# Reshaping a minibinder's interface with ribonuclease VapC

An exposed phenylalanine on a helix of the ribonuclease VapC marked the site studied here. Around it lay leucines and other aromatic rings, bordered by many acidic side chains and a few basic ones. A 94-residue minibinder faced this surface with two helices.

Target sequence: MGEGFLIDTNILIYYLADAMPEEELPKVEEILRKSFNVSIITKIEFLGWKGHTLEGFEKSKELISFAHVIPLTDEIADIAIELRRKVKVKLPDAVIAATALRHNLTLVTKNVKDFEKIEGLRIYNPFEKVDKRC

Starting binder: DEKEEFNKKALDIYLQVRAIYRIARRLYKKYSKKLDDEAKKVFEKIVEKADEFFRLSLDEPEKTPKTVEEMLEILIEMLELFIKFLELLRRILQ

Modelled complex:
Amino acid sequence: MGEGFLIDTNILIYYLADAMPEEELPKVEEILRKSFNVSIITKIEFLGWKGHTLEGFEKSKELISFAHVIPLTDEIADIAIELRRKVKVKLPDAVIAATALRHNLTLVTKNVKDFEKIEGLRIYNPFEKVDKRC
Amino acid sequence: DEKEEFNKKALDIYLQVRAIYRIARRLYKKYSKKLDDEAKKVFEKIVEKADEFFRLSLDEPEKTPKTVEEMLEILIEMLELFIKFLELLRRILQ
Repeated sequence: MGEGFLIDTNILIYYLADAMPEEELPKVEEILRKSFNVSIITKIEFLGWKGHTLEGFEKSKELISFAHVIPLTDEIADIAIELRRKVKVKLPDAVIAATALRHNLTLVTKNVKDFEKIEGLRIYNPFEKVDKRC
Repeated sequence: DEKEEFNKKALDIYLQVRAIYRIARRLYKKYSKKLDDEAKKVFEKIVEKADEFFRLSLDEPEKTPKTVEEMLEILIEMLELFIKFLELLRRILQ
């Protein structure tokens, strides 16, 4: 329950393109095995990208078929409304953040900057490099 | 529940297939000039099985126990081919 994850669109794109750092790939795959949740917004963005080739669309459709797609409920909408009144956040990101907050999920995303102002939201970025200096 | 359990099993198999395919492609590319005909033929069988797997996975979006069983059978075949590919590569690199 408290170890659940909500996967953002950019993570899925990089994963399918084999564009993730090799050291982070096992971490992302373990996240998917443990808890593969996406917002309905993420499904729309991921499958609705106009630049997909037919093969790319089919591969994306295949991957998303394993996910639990969380709908935009009235409760999530209420949270998103509150967020947009408190901080400057785009509507899709507000819905994604509200989904993670409503379900107590850690948001997995490369775009930490877009979400870091949202109180209570846990964020994991698998592209964050290990700091080798103290 | 039961549907979630089979979906998780299918996802795990899917991820393993992707890993085998990714590693096999990387090794094939890295050693392409050194691979003999036998190793190339085994690699092409790996590609063929990966295509079979992804077709099955796409055509069966609901992961029933039957579908999971079929996916597992393909994974086992891919693992056998991958082991053979690695053995052939090891001989080439000696």

All structures and outcomes below were predicted by computation at the binding interface, not measured.

Binder helix 1 ran from the target's F66 past its R33 to the acidic D18, E22 and E29, while helix 2 lay against the target's E58 and E62. Each step changed the reference, meaning the best design up to that point.

## The edge of helix 2

The first step made A50S in helix 2, where the alanine had no lasting contact with the target. The binder carrying this change was predicted to outperform the starting design. The serine found no steady partner either, although on helix 1 the binder's K8, A10 and L11 gained contacts and its R18 lost one. Any benefit may have been indirect, and A50S was carried forward.

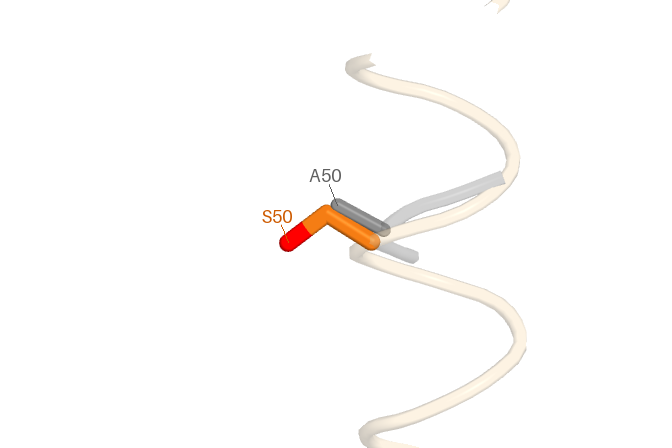
A50S, with no target residue near enough to draw; close-ups show the old side chain in gray, the new one in orange and target residues in blue. Only one of the repeated predictions is pictured each time, with dashes for its possible hydrogen bonds; the description keeps to bonds found in a majority of the models.

## Helix 1 and the surface around target F66

The next step combined L11D/R18K/L58K. The binder's L11 had rested on the target's L32, F36 and F66, its R18 had bonded to target Y15 and D18, and its L58 had lain against target E58 and K61. The predicted association deteriorated sharply. No reliable pose emerged, so the new contacts were unknown. Burying an aspartate among hydrophobic residues was a plausible cause, though the lysines may have contributed.

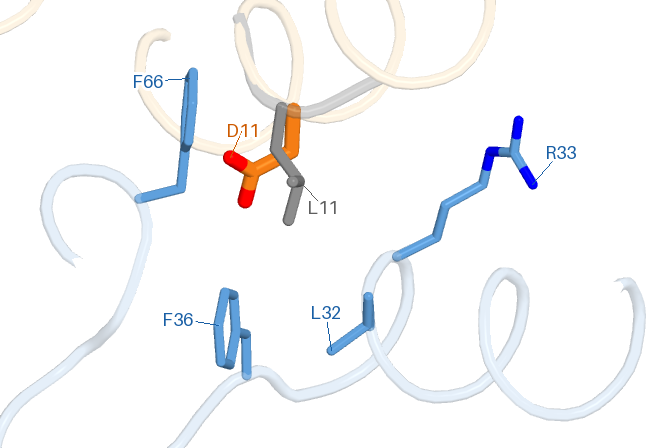
L11D laid onto the earlier design's pose, with target L32, R33, F36 and F66.

K8R/D12N altered two polar contacts of helix 1: a hydrogen bond from K8 to the backbone of target K34, and a salt bridge from D12 to target R33. The prediction was a much worse binder. R8 had no steady partner and N12 only grazed R33, while the binder's L58 and K63 each lost a contact. Removing the negative charge opposite an arginine probably accounted for part of the loss.

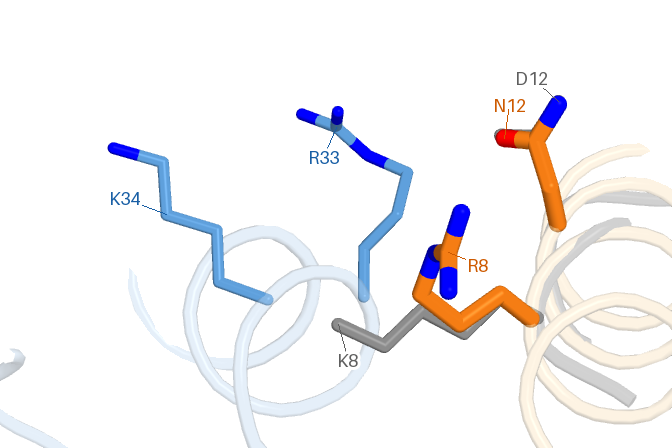
K8R/D12N beside target R33 and K34.

N7S/A10F/F54K involved both helices. The binder's N7 and A10 had touched target F66, with N7 also hydrogen-bonding to its backbone, and binder F54 had covered target E58, K59 and E62. This variant was expected to fall far short of the reference. F10 still met F66, but S7 no longer held it, and K54 merely brushed target E55 and E62. The lysine's complementary charge apparently could not make up for the lost packing and hydrogen bonds.

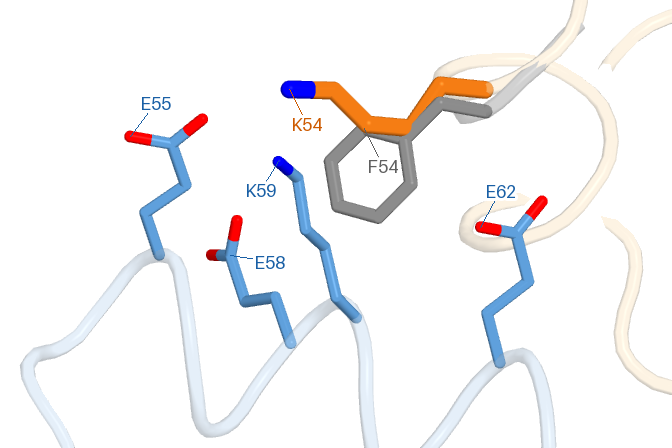
F54K with target E55, E58, K59 and E62.

N7F alone then replaced the asparagine that both leaned on target F66 and bonded to its backbone. Modelled binding worsened. The new ring packed against F66 but could not supply the hydrogen bond, and the binder's A10, L11 and K63 lost contacts with target F66, L32 and S65, respectively. In this setting, ring contact seemed a poor trade for those interactions.

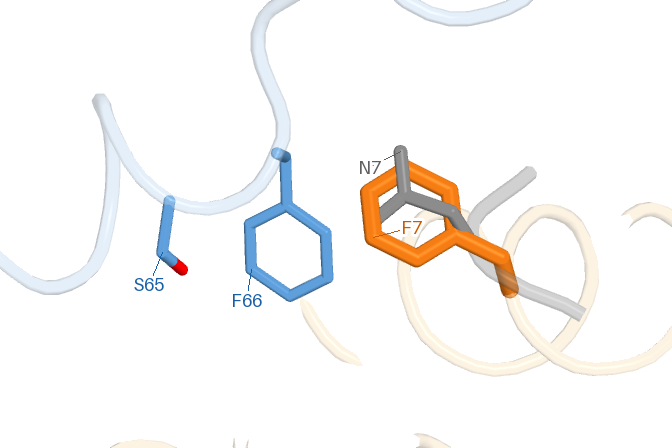
N7F next to target S65 and F66.

L11Q/Y14H/L15V changed the middle of helix 1. L11 had sat on target L32, F36 and F66, Y14 on target E62, L63 and F66, and L15 on target Y15, E29 and R33. In predicted binding, the variant ranked far below the reference, and it could not be placed on the target with confidence. Making two of these side chains more polar and shortening the third likely eroded the hydrophobic center of the interface.

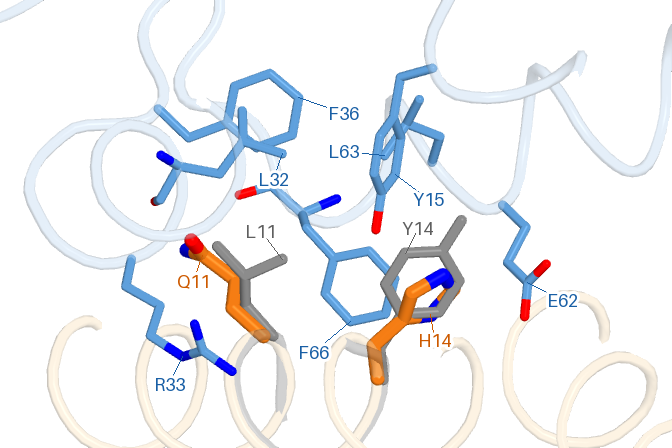
L11Q/Y14H laid onto the earlier design's pose, with target residues including L32, F36, E62, L63 and F66.

## The surfaces facing target K59 and E62

D12E/F54T lengthened the acid paired with target R33 and replaced the ring lying across target E58, K59 and E62. This binder was predicted to outperform the reference. E12 kept the salt bridge, while T54 retained all three packing partners and added hydrogen bonds to K59 and E62. A small hydroxyl-bearing side chain plausibly suited this charged surface better than a ring, although neither change was tested alone.

Elsewhere, the binder's R18 gained a bond to the backbone of target L16 and its R22 a salt bridge to target D18, while its N7 and K8 lost their bonds to the target backbone. Both changes joined A50S in the reference.

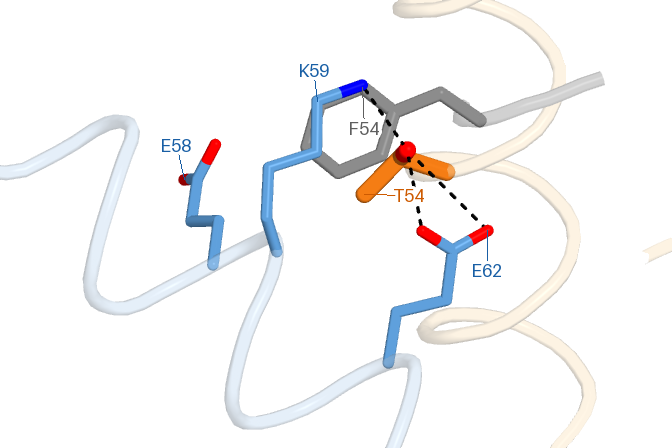
F54T against target E58, K59 and E62.

F53H changed the neighboring helix 2 residue, which had only skimmed target E62. The computed association deteriorated greatly. H53 packed against E62 and hydrogen-bonded to it, but the binder's S50 and T54 both lost the hydrogen bonds they had been making to target K59. The new bond may have come at the expense of a better polar network.

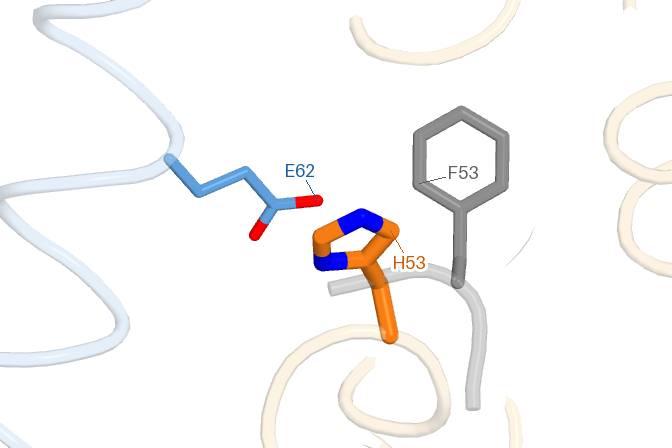
F53H beside target E62.

Y14F/L27Y/F53H paired that histidine with two changes in helix 1. Y14 had packed against target E62, L63 and F66, whereas L27 had no regular partner. The result was a worse predicted binder. F14 kept the tyrosine's packing, Y27 made no steady contact, and H53 again bonded to E62, while binder R22 lost its salt bridge to target D18. The histidine was a likely liability, though it was unclear which companion change softened the loss.

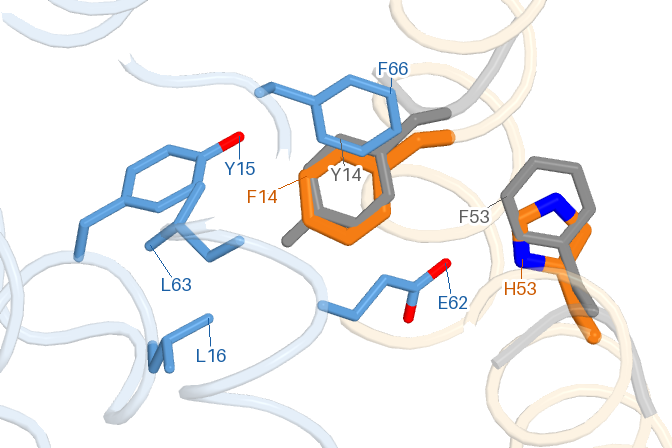
Y14F/F53H with target Y15, L16, E62, L63 and F66.

N7A/R26Y/S57H came next. By then the binder's N7 only grazed target F66, its R26 formed salt bridges with target D18 and E22, and its S57 hydrogen-bonded to target E62. The variant was expected to bind far less well than the reference. Neither A7 nor Y26 held a contact, while H57 lay against E62 and F66 and bonded to target S65. Losing a positive charge beside the acidic patch probably hurt, as may the added bulk at position 57.

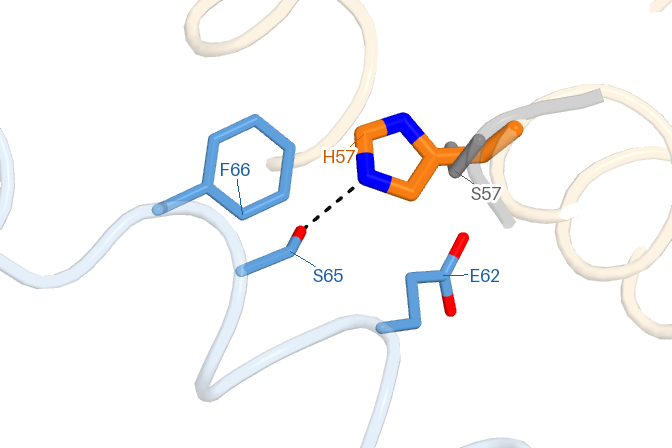
S57H among target E62, S65 and F66.

## The two ends of helix 1

D1S/N7F/L11F changed the binder's N-terminal region. D1 had no stable contact, N7 lay just within reach of target F66, and L11 now packed against F66 alone. Predicted binding improved. S1 remained free, F7 met F66, and F11 spread across target L32, R33, F36 and F66, although binder S57 lost its hydrogen bond to target E62.

The larger ring at position 11 plausibly filled the hydrophobic patch more completely, but no variant isolated it. N7F, unfavorable earlier, may have cost less here because the asparagine's bond to the target backbone was already gone. All three changes were carried forward.

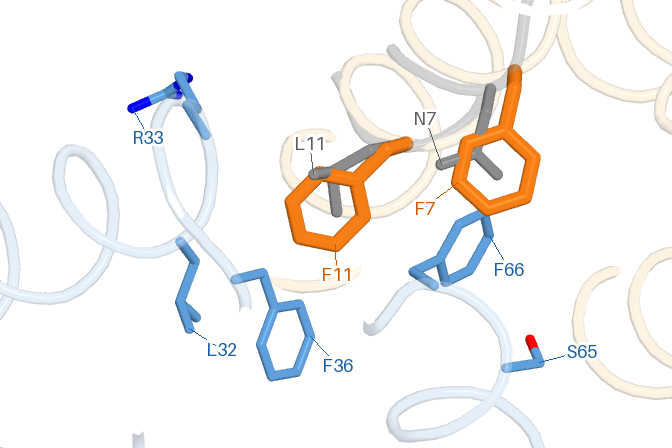
N7F/L11F with target L32, R33, F36, S65 and F66.

At the other end of the helix, R22Y/R26M removed two arginines. R22 had formed salt bridges with target D18 and E29 and a hydrogen bond with target Y15, and R26 had also paired with D18. As a predicted binder, the variant ranked far below the reference. Y22 touched D18 and bonded to the backbone of target L16, while M26 found no lasting partner. Neutral side chains apparently could not replace charge pairing on this acidic surface.

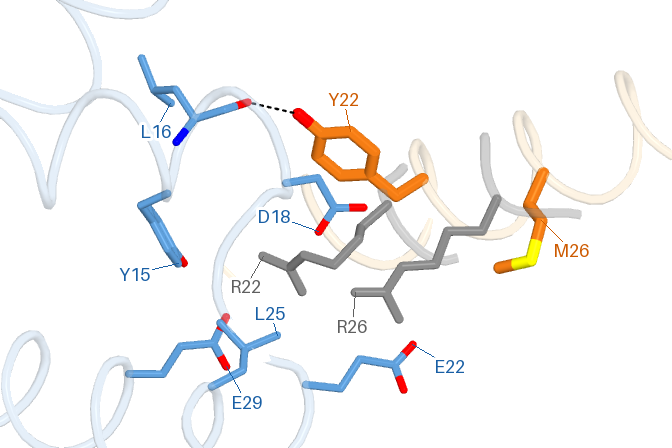
R22Y/R26M facing target Y15, L16, D18, E22, L25 and E29.

## Along the target helix from E58 to F66

L58V shortened a helix 2 side chain that had rested on target E58, K61 and E62. The binder carrying it was predicted to underperform the reference. V58 kept K61 and E62 but no longer reached E58. Leucine's extra length likely mattered more than the contacts that the binder's S57 and K63 gained nearby.

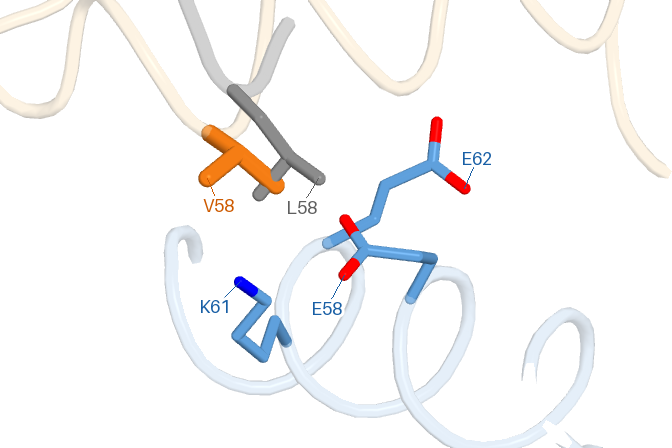
L58V against target E58, K61 and E62.

E12R/Y14W/L58M reversed the charge paired with target R33, enlarged the ring lying on target E62, L63 and F66, and replaced the leucine on target E58, K61 and E62. The modelled association deteriorated severely. R12 touched R33 without a salt bridge, W14 added contact with target Y15 and a hydrogen bond to E62, and M58 traded E58 for target S65. Repulsion between the two arginines was a likely cost, though the other changes could have shared the blame.

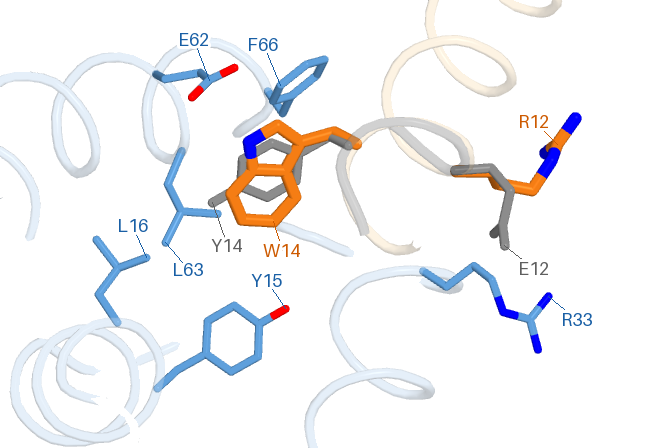
E12R/Y14W with target residues including Y15, R33, E62, L63 and F66.

T54W returned a ring to the position where threonine had packed against target E58, K59 and E62 and hydrogen-bonded to the latter two. The prediction was a far worse binder. W54 kept the packing but made neither bond, and binder S50 also lost its bonds to K59. Together with the phenylalanine and lysine seen here earlier, this suggested that the position favored a compact hydrogen-bonding residue.

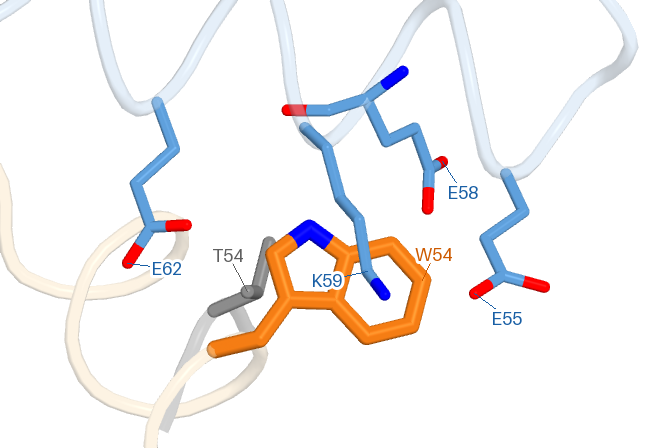
T54W over target E55, E58, K59 and E62.

S57Y enlarged the helix 2 serine that sat against target E62. In computed binding, the variant ranked far below the reference. Y57 touched target E62, S65 and F66 and hydrogen-bonded to S65, while the binder's loop residue K63 lost its contact with F66. These contacts did not readily explain so large a drop, but the histidine variant had behaved similarly, hinting that a ring fitted poorly here.

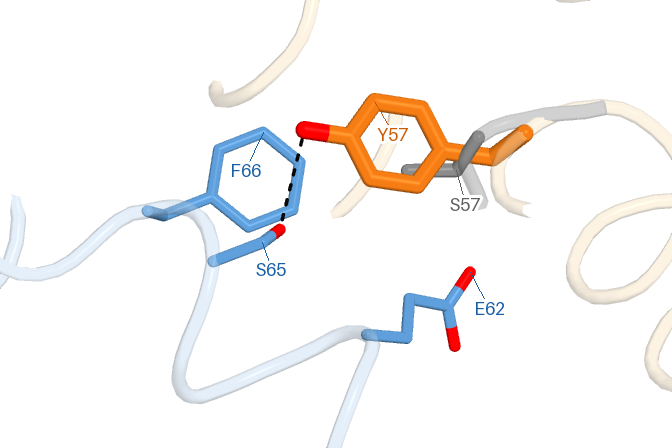
S57Y beside target E62, S65 and F66.

## The interface as a whole

The best design carried D1S/N7F/L11F/D12E/A50S/F54T. It was predicted to bind far better than the starting design, and its interface was modelled with confidence.

Final binder: SEKEEFFKKAFEIYLQVRAIYRIARRLYKKYSKKLDDEAKKVFEKIVEKSDEFTRLSLDEPEKTPKTVEEMLEILIEMLELFIKFLELLRRILQ

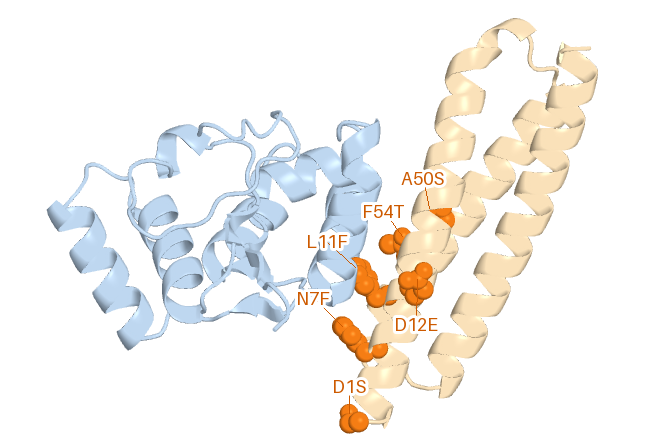
The final complex, with the target in pale blue, the binder in pale orange and side chains that differ from the start as orange spheres.

The predictions favored a hydrophobic center on binder helix 1, with F11 spanning target L32, R33, F36 and F66, flanked by Y14 and L15. F7 belonged to the best combination but was unfavorable when introduced alone. Around that center, they favored complementary charges: an acid at binder position 12 for target R33, and arginines at 22 and 26 for the acidic patch around target D18, with binder R18 bonding to the target backbone nearby.

On helix 2, they favored small hydroxyl-bearing residues at 50, 54 and 57 facing target K59 and E62, with phenylalanine retained at 53 and leucine at 58. They disfavored histidine at 53, rings at 57, tryptophan at 54 and valine at 58. They also argued against polar residues at 11 and against removing the complementary charges, although that evidence came from combined changes. New contacts generally did not raise predicted binding when they displaced existing salt bridges or the hydrogen bonds to target K59.